Mutations in a nanobody designed against DNA polymerase III subunit gamma/tau

The target, DNA polymerase III subunit gamma/tau from Actinomycetes, is represented by this sequence, possibly a single domain: MDNLEAPTPQTSGSDLTLDAIKAEWNQLLDQLESRSRTLWLIFFDARLASFDGEVLKLDFRDADKFSTSHDFAFVRDQSKLAILEEIALSIYKVPIKIEVLEFNK

The starting binder is a 115-residue nanobody: QVQLQESGGGLVQPGGSLRLSCAASGSISSINFMGWYRQPPGKQREWVATIHRRGLLFYADSVKGRFAISRDNAKNTVYLQMNDLKPEDTAVYYCNAYDLRGDSWGQGTQVTVSS

Predicted starting complex, target first:
Amino acid sequence: MDNLEAPTPQTSGSDLTLDAIKAEWNQLLDQLESRSRTLWLIFFDARLASFDGEVLKLDFRDADKFSTSHDFAFVRDQSKLAILEEIALSIYKVPIKIEVLEFNK
Amino acid sequence: QVQLQESGGGLVQPGGSLRLSCAASGSISSINFMGWYRQPPGKQREWVATIHRRGLLFYADSVKGRFAISRDNAKNTVYLQMNDLKPEDTAVYYCNAYDLRGDSWGQGTQVTVSS
């Protein structure tokens, strides 16, 4: 019975909850807008669908109401999601991954 | 969750105007989207207009140029000015709010456009 109680690995998640993310999401969007109005327009209508402690899933179910003829899914690429993740880190103090839910066809 | 109450519906002749109001039970200044949907008789509820907390305005094609949405944060109220009304605008009109936690809905107000 040796060395069984090594330091407990810290959980990979955080205490951050979806409700806590939602509480400051408007601040995140305001910081996004201060960098670029165009980036803000790409993401301003996101619904925060779920958070599992690591990955935040965004839902753009309202996109048809706010775009004239195009699916903005093509413009929400990884480079733009990384900008959201950078701002999120500054606000929430823990890293989160941000992904877009696939829309039905 | 905010509670919403619509008012201002009624009977109007084609070409007439109505102004709908949606009073909220609390502050609306942080609510991302507020808007109006309508349910025509025998049809599915359809989107009409939305206002974003930063002032952007969005309209369904069927109402562009005839309807105007606005909000007054001090009164916690959203308005829908409806002009040049047509029989096709007959519906129950619902106020909606989305504040990141989910949607809140009013009870609806009937608008009837009849000659």

Numbering runs sequentially along each chain and follows no antibody scheme. The target site combines helical residues, including Lys22, Asn26, Asp30, Glu33, Trp40 and Phe66, with a loop bearing Phe44 and a strand bearing Arg47. The nanobody's CDR1, CDR2 and framework cover the aromatic patch, while CDR3 reaches Lys22, Trp25 and Arg47. However plausible, all structures and binding effects described here are predictions, not measurements. Each mutant is compared with the parent sequence, the best design up to that point.

1. The mutant combining arginine 54 to lysine in CDR2 with tyrosine 98 to tryptophan in CDR3 looks, by prediction, like a worse binder than the parent sequence. Lys54 keeps the salt bridges to target Asp30 and Glu33. Trp98 touches target Arg47, as tyrosine does, and also Asp45 and Phe66, while framework Tyr37 leaves target Lys65. The contacts do not show which mutation is costly, and the pair is dropped.

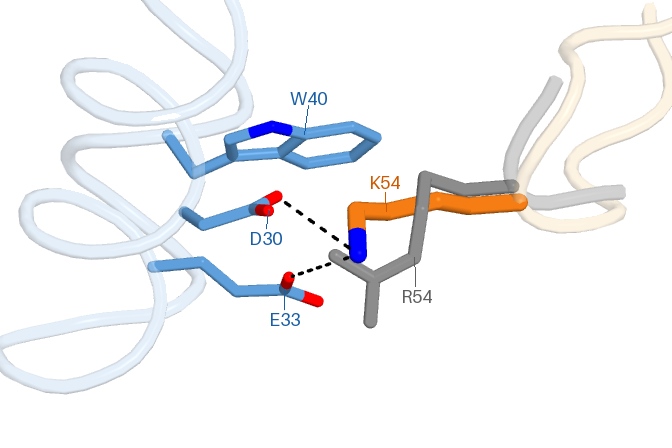
Arginine 54 to lysine beside target Asp30, Glu33 and Trp40, with the old side chain gray, the new one orange and target residues blue. These views use one predicted model apiece and draw its polar contacts as dashes; the description keeps to bonds found in a majority of the models.

2. Swap in tyrosine 98 to arginine and leucine 100 to tryptophan, both in CDR3, and the nanobody ends up a stronger predicted binder. Where tyrosine only rests against target Arg47, Arg98 also forms a salt bridge with Asp62 and hydrogen bonds to the backbone of Asp45 and Ala46, plausibly offsetting the nearby like charge. Trp100 lies against target Lys22 and Ala23, giving up leucine's Trp25 contact and backbone hydrogen bond to Lys22. Neither mutation can be credited alone, and both are carried forward.

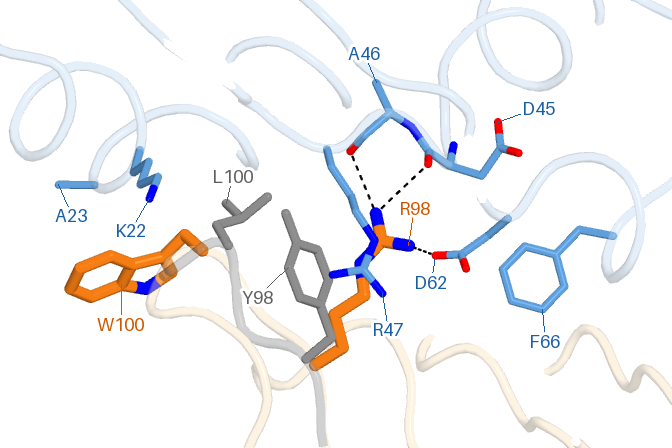
Tyrosine 98 to arginine and leucine 100 to tryptophan, with target Lys22, Ala23, Asp45, Ala46, Arg47 and Asp62.

3. Our model estimates that arginine 54 to lysine, now on its own, boosts binding. Both residues pair with target Asp30 and Glu33 and touch Trp40, but lysine also lies against Glu33, so the slimmer side chain may fit this acidic patch better. The result points to Trp98 as the liability in the first mutant, although the parent sequence differs. Lys54 is kept.

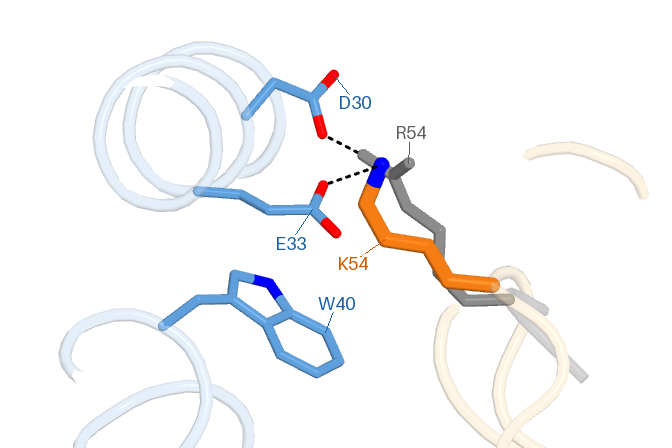
Arginine 54 to lysine, with target Asp30, Glu33 and Trp40.

4. With arginine 101 to tryptophan installed in CDR3, the nanobody is expected to prove a superior binder. Arginine merely grazes target Lys22, whereas Trp101 spreads across Arg47, Ala49, Asp59 and Arg61, its backbone hydrogen-bonding to Arg47. Neighbouring Trp100 gains a hydrogen bond to the backbone of target Lys22 and a main-chain pairing with Leu48. The broad indole ring appears to seat CDR3 along the target strand, and this mutant becomes the parent sequence.

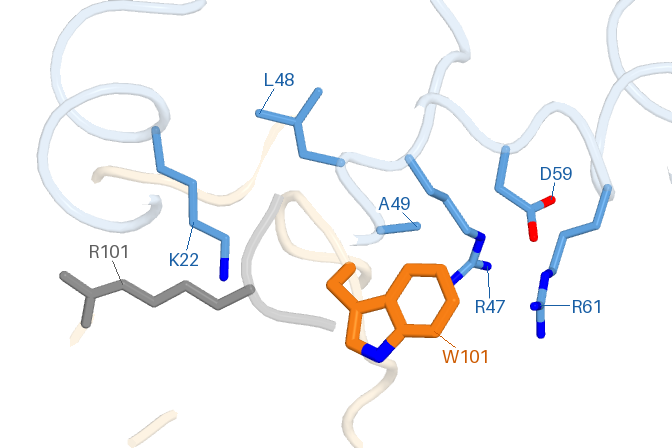
Arginine 101 to tryptophan, the old binder overlaid on the new pose, with target Lys22, Arg47, Ala49, Asp59 and Arg61.

5. For glycine 102 to serine in CDR3, predicted affinity for the target is maintained. Both residues only brush target Arg47, which suggests that the added hydroxyl finds little to do. Gly102 stays.

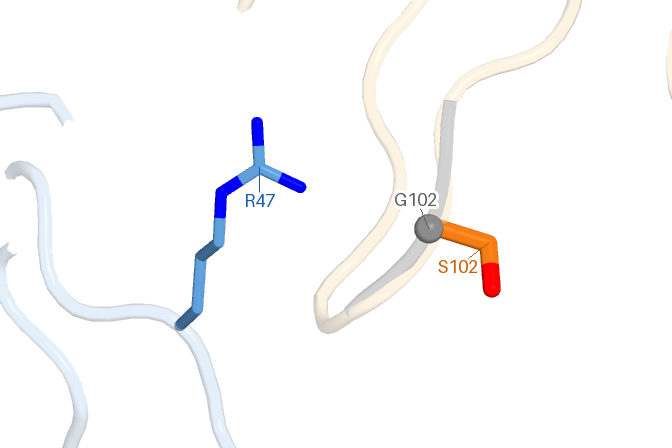
Glycine 102 to serine, with target Arg47.

6. Here the binder carries arginine 98 to phenylalanine and underperforms the parent sequence in modelled binding. The ring still touches target Arg47 but cannot supply the Asp62 salt bridge or the hydrogen bonds to Asp45 and Ala46. Binder Trp101 also loses its hold on target Arg47 and Ala49. Arg98 is retained, its polar contacts apparently helping to position the loop.

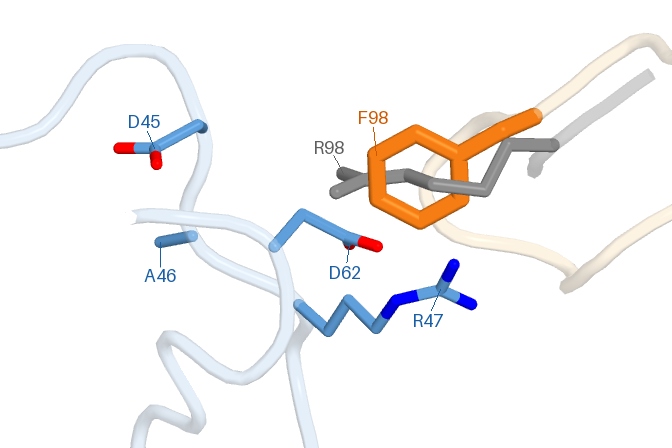
Arginine 98 to phenylalanine, with target Asp45, Ala46, Arg47 and Asp62.

7. The mutant with phenylalanine 58 to leucine in CDR2 and tryptophan 101 to isoleucine looks like a far worse binder in the prediction. Leu58 preserves the contacts with target Phe44 and Phe66, though with a smaller surface. Ile101 abandons the strand for target Leu18 and Lys22, and binder Asp99 gains a salt bridge to Lys22. Loss of the strand contacts is a likely cause, but Leu58 may contribute, and neither mutation is kept.

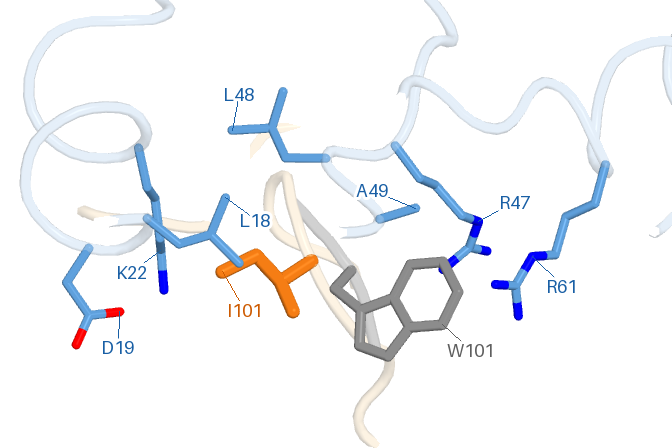
Tryptophan 101 to isoleucine, with target Leu18, Lys22, Arg47, Ala49 and Arg61.

8. Swap in glycine 102 to glutamate and the nanobody is predicted to bind much like the parent sequence. Despite its complementary charge, Glu102 forms no salt bridge with target Arg47 and remains as peripheral as glycine. The mutation is not adopted.

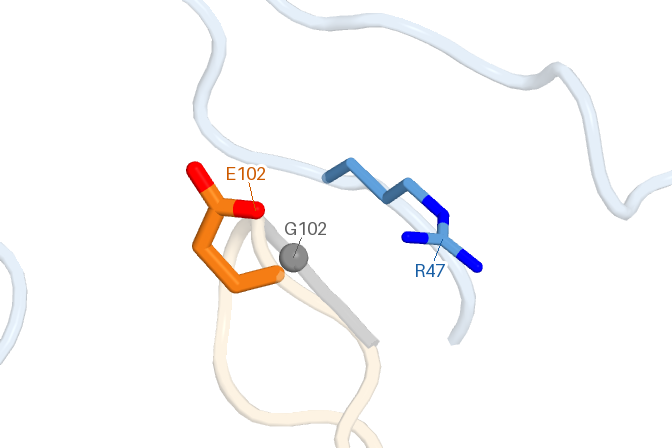
Glycine 102 to glutamate, with target Arg47.

9. Our model estimates that tryptophan 100 to glutamine diminishes binding. In the parent sequence, Trp100 nestles among target Lys22, Trp25, Asn26, Leu29 and Leu48. Glutamine keeps Trp25 and Leu48 and hydrogen-bonds to Asn26, but loses Lys22 and Leu29, while binder Trp101 slips from target Arg47 and Asp59. A smaller polar side chain probably fills this partly hydrophobic surface less well, and Trp100 stays.

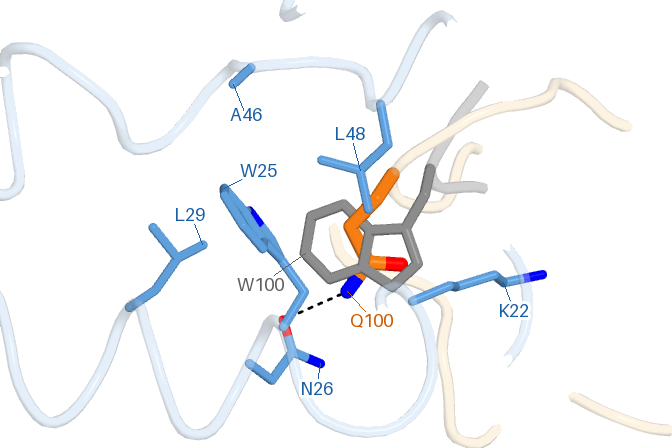
Tryptophan 100 to glutamine, with target Lys22, Trp25, Asn26, Leu29 and Leu48.

10. With arginine 53 to threonine installed in CDR2, the nanobody is expected to be a roughly equivalent binder. Arg53 only skims target Asn26, and threonine makes no lasting contact, so little seems to be lost. The parent sequence is unchanged.

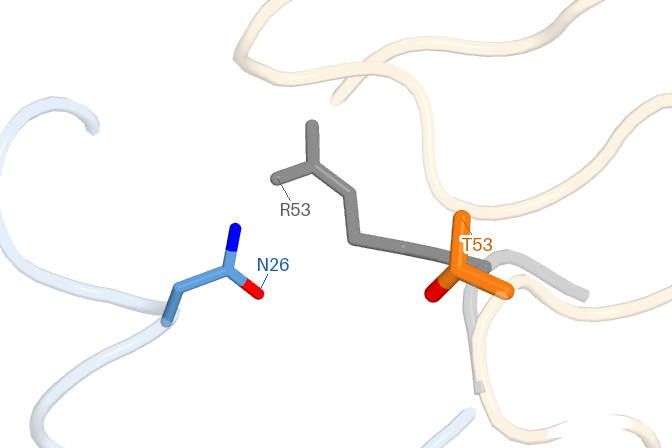
Arginine 53 to threonine, with target Asn26.

11. For histidine 52 to methionine in CDR2, predicted affinity decreases sharply. Methionine touches target Trp40 and Phe44 just as histidine does, but binder Lys54 loses Trp40 and binder Trp100 loses its main-chain pairing with Leu48. A flat ring may suit these aromatic neighbours better than a flexible chain, although the contacts scarcely explain so large a drop. His52 is retained.

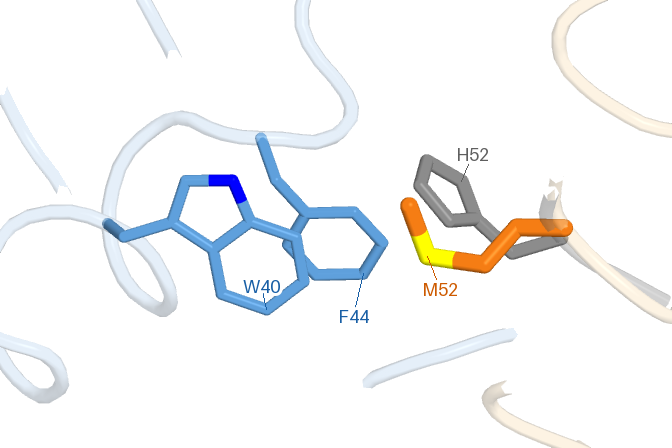
Histidine 52 to methionine, with target Trp40 and Phe44.

12. Here the binder carries arginine 98 to histidine and tryptophan 101 to phenylalanine, and it falls far below the parent sequence in computed binding. His98 makes no stable contact, forfeiting arginine's whole polar network. Phe101 moves from the strand to target Asp19, Lys22 and Ala23, and binder Trp100 no longer pairs with Leu48. The two effects cannot be separated, and both mutations are discarded.

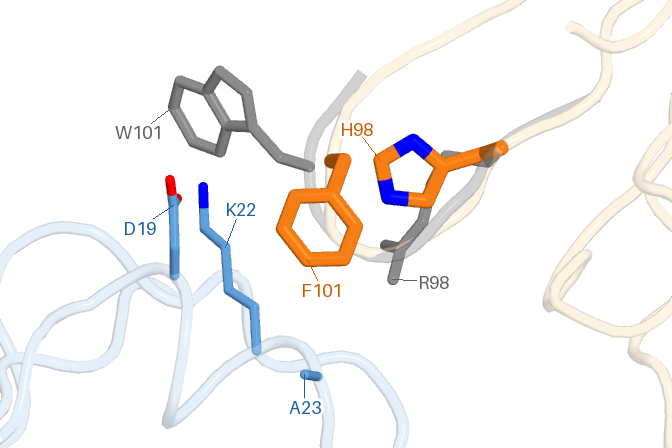
Arginine 98 to histidine and tryptophan 101 to phenylalanine, the old binder overlaid on the new pose, with target Asp19, Lys22 and Ala23.

13. The arginine 53 to tyrosine mutant looks, as modelled, like a worse binder than the parent sequence. Tyrosine turns a glancing contact with target Asn26 into a hydrogen bond, so the contacts do not explain the decline. Lost charge is an unlikely cause, since threonine is tolerated here. Arg53 stays.

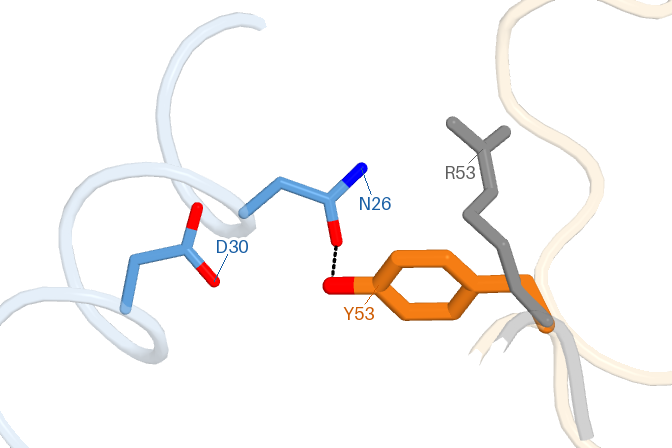
Arginine 53 to tyrosine, with target Asn26 and Asp30.

14. Swap in aspartate 103 to glutamate in CDR3 and predicted binding ends up about the same. The salt bridge to target Arg47 survives. The longer side chain lies against that arginine but also approaches the like-charged Asp62, and these effects may cancel. Asp103 is kept.

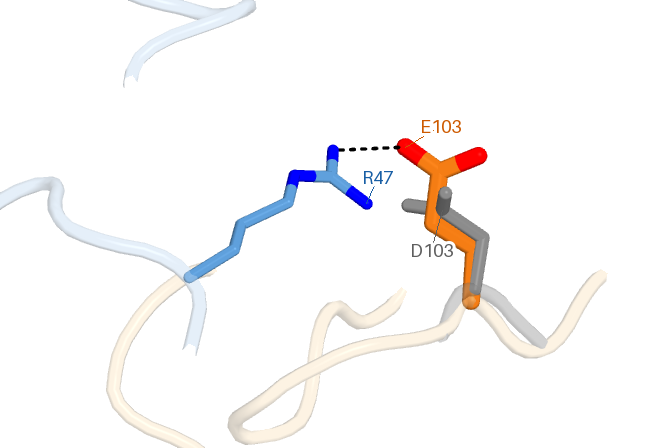
Aspartate 103 to glutamate, with target Arg47.

15. Our model estimates that asparagine 32 to isoleucine in CDR1 leaves binding essentially unchanged. A hydrogen bond to target Asn26 gives way to a faint contact. Meanwhile binder Trp100 gains a hydrogen bond to Asn26 and loses its pairing with Leu48, and binder Trp101 bonds to target Asp19. The lost bonds thus appear replaceable, and Asn32 remains.

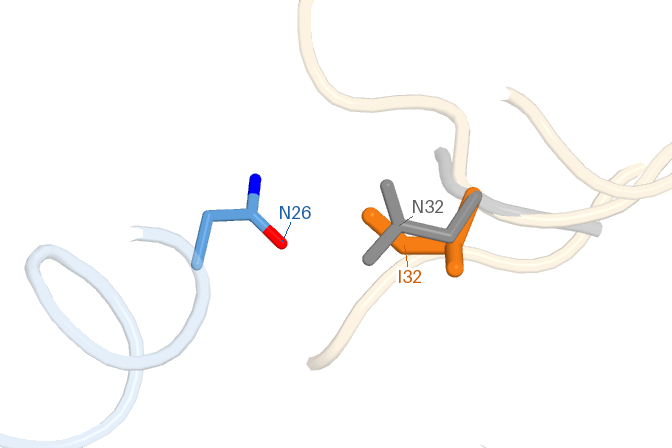
Asparagine 32 to isoleucine, with target Asn26.

16. With arginine 98 to glutamate installed, the nanobody is expected to prove a far inferior binder. Glutamate gains a salt bridge to target Arg47, but it sets a negative charge near Asp62 and cannot donate arginine's hydrogen bonds to the backbone of Asp45 and Ala46. Those partners seem to matter more at this position than Arg47 does, and the mutant is rejected.

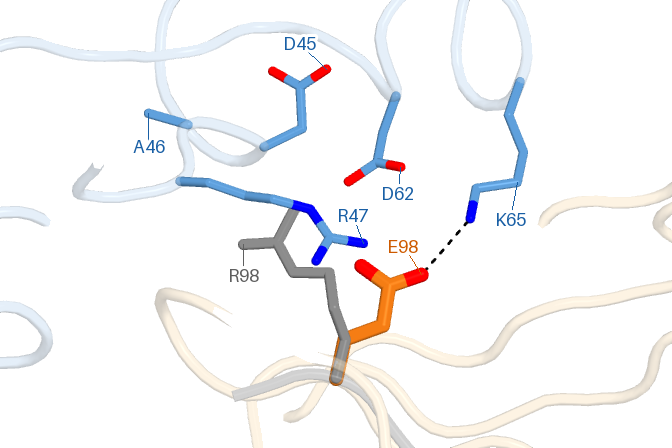
Arginine 98 to glutamate, with target Asp45, Ala46, Arg47 and Asp62.

The best design overall is the fourth mutant, which carries Lys54, Arg98, Trp100 and Trp101 and is predicted to bind far better than the starting nanobody: QVQLQESGGGLVQPGGSLRLSCAASGSISSINFMGWYRQPPGKQREWVATIHRKGLLFYADSVKGRFAISRDNAKNTVYLQMNDLKPEDTAVYYCNARDWWGDSWGQGTQVTVSS

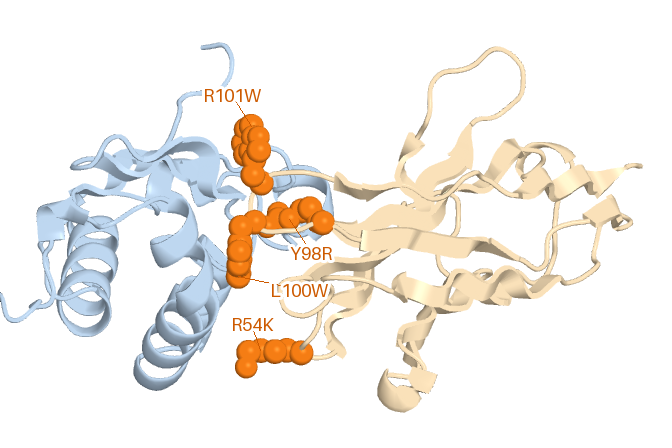
The final complex, with the target pale blue, the binder pale orange and the side chains that differ from the start as orange spheres.

For this target, the predictions favor a CDR3 with arginine at position 98, facing target Asp62 and the Asp45–Ala46 backbone, followed by two large aromatic residues. Tryptophan at 100 fills the surface between target Lys22, Leu29 and Leu48, and tryptophan at 101 covers the strand around Arg47 and Ala49. In CDR2 they favor histidine at 52 against target Trp40 and Phe44, and lysine over arginine at 54 beside Asp30 and Glu33. Binder Phe33 and Phe58 cover target Phe44 and Phe66, though neither is tested alone. Either acidic residue serves at 103, and positions 32 and 102 tolerate the substitutions tried. The predictions argue against an acidic or aromatic residue at 98, methionine at 52, tyrosine at 53 and glutamine at 100. Smaller residues at 101 also appear unfavorable, although that evidence comes from double mutants.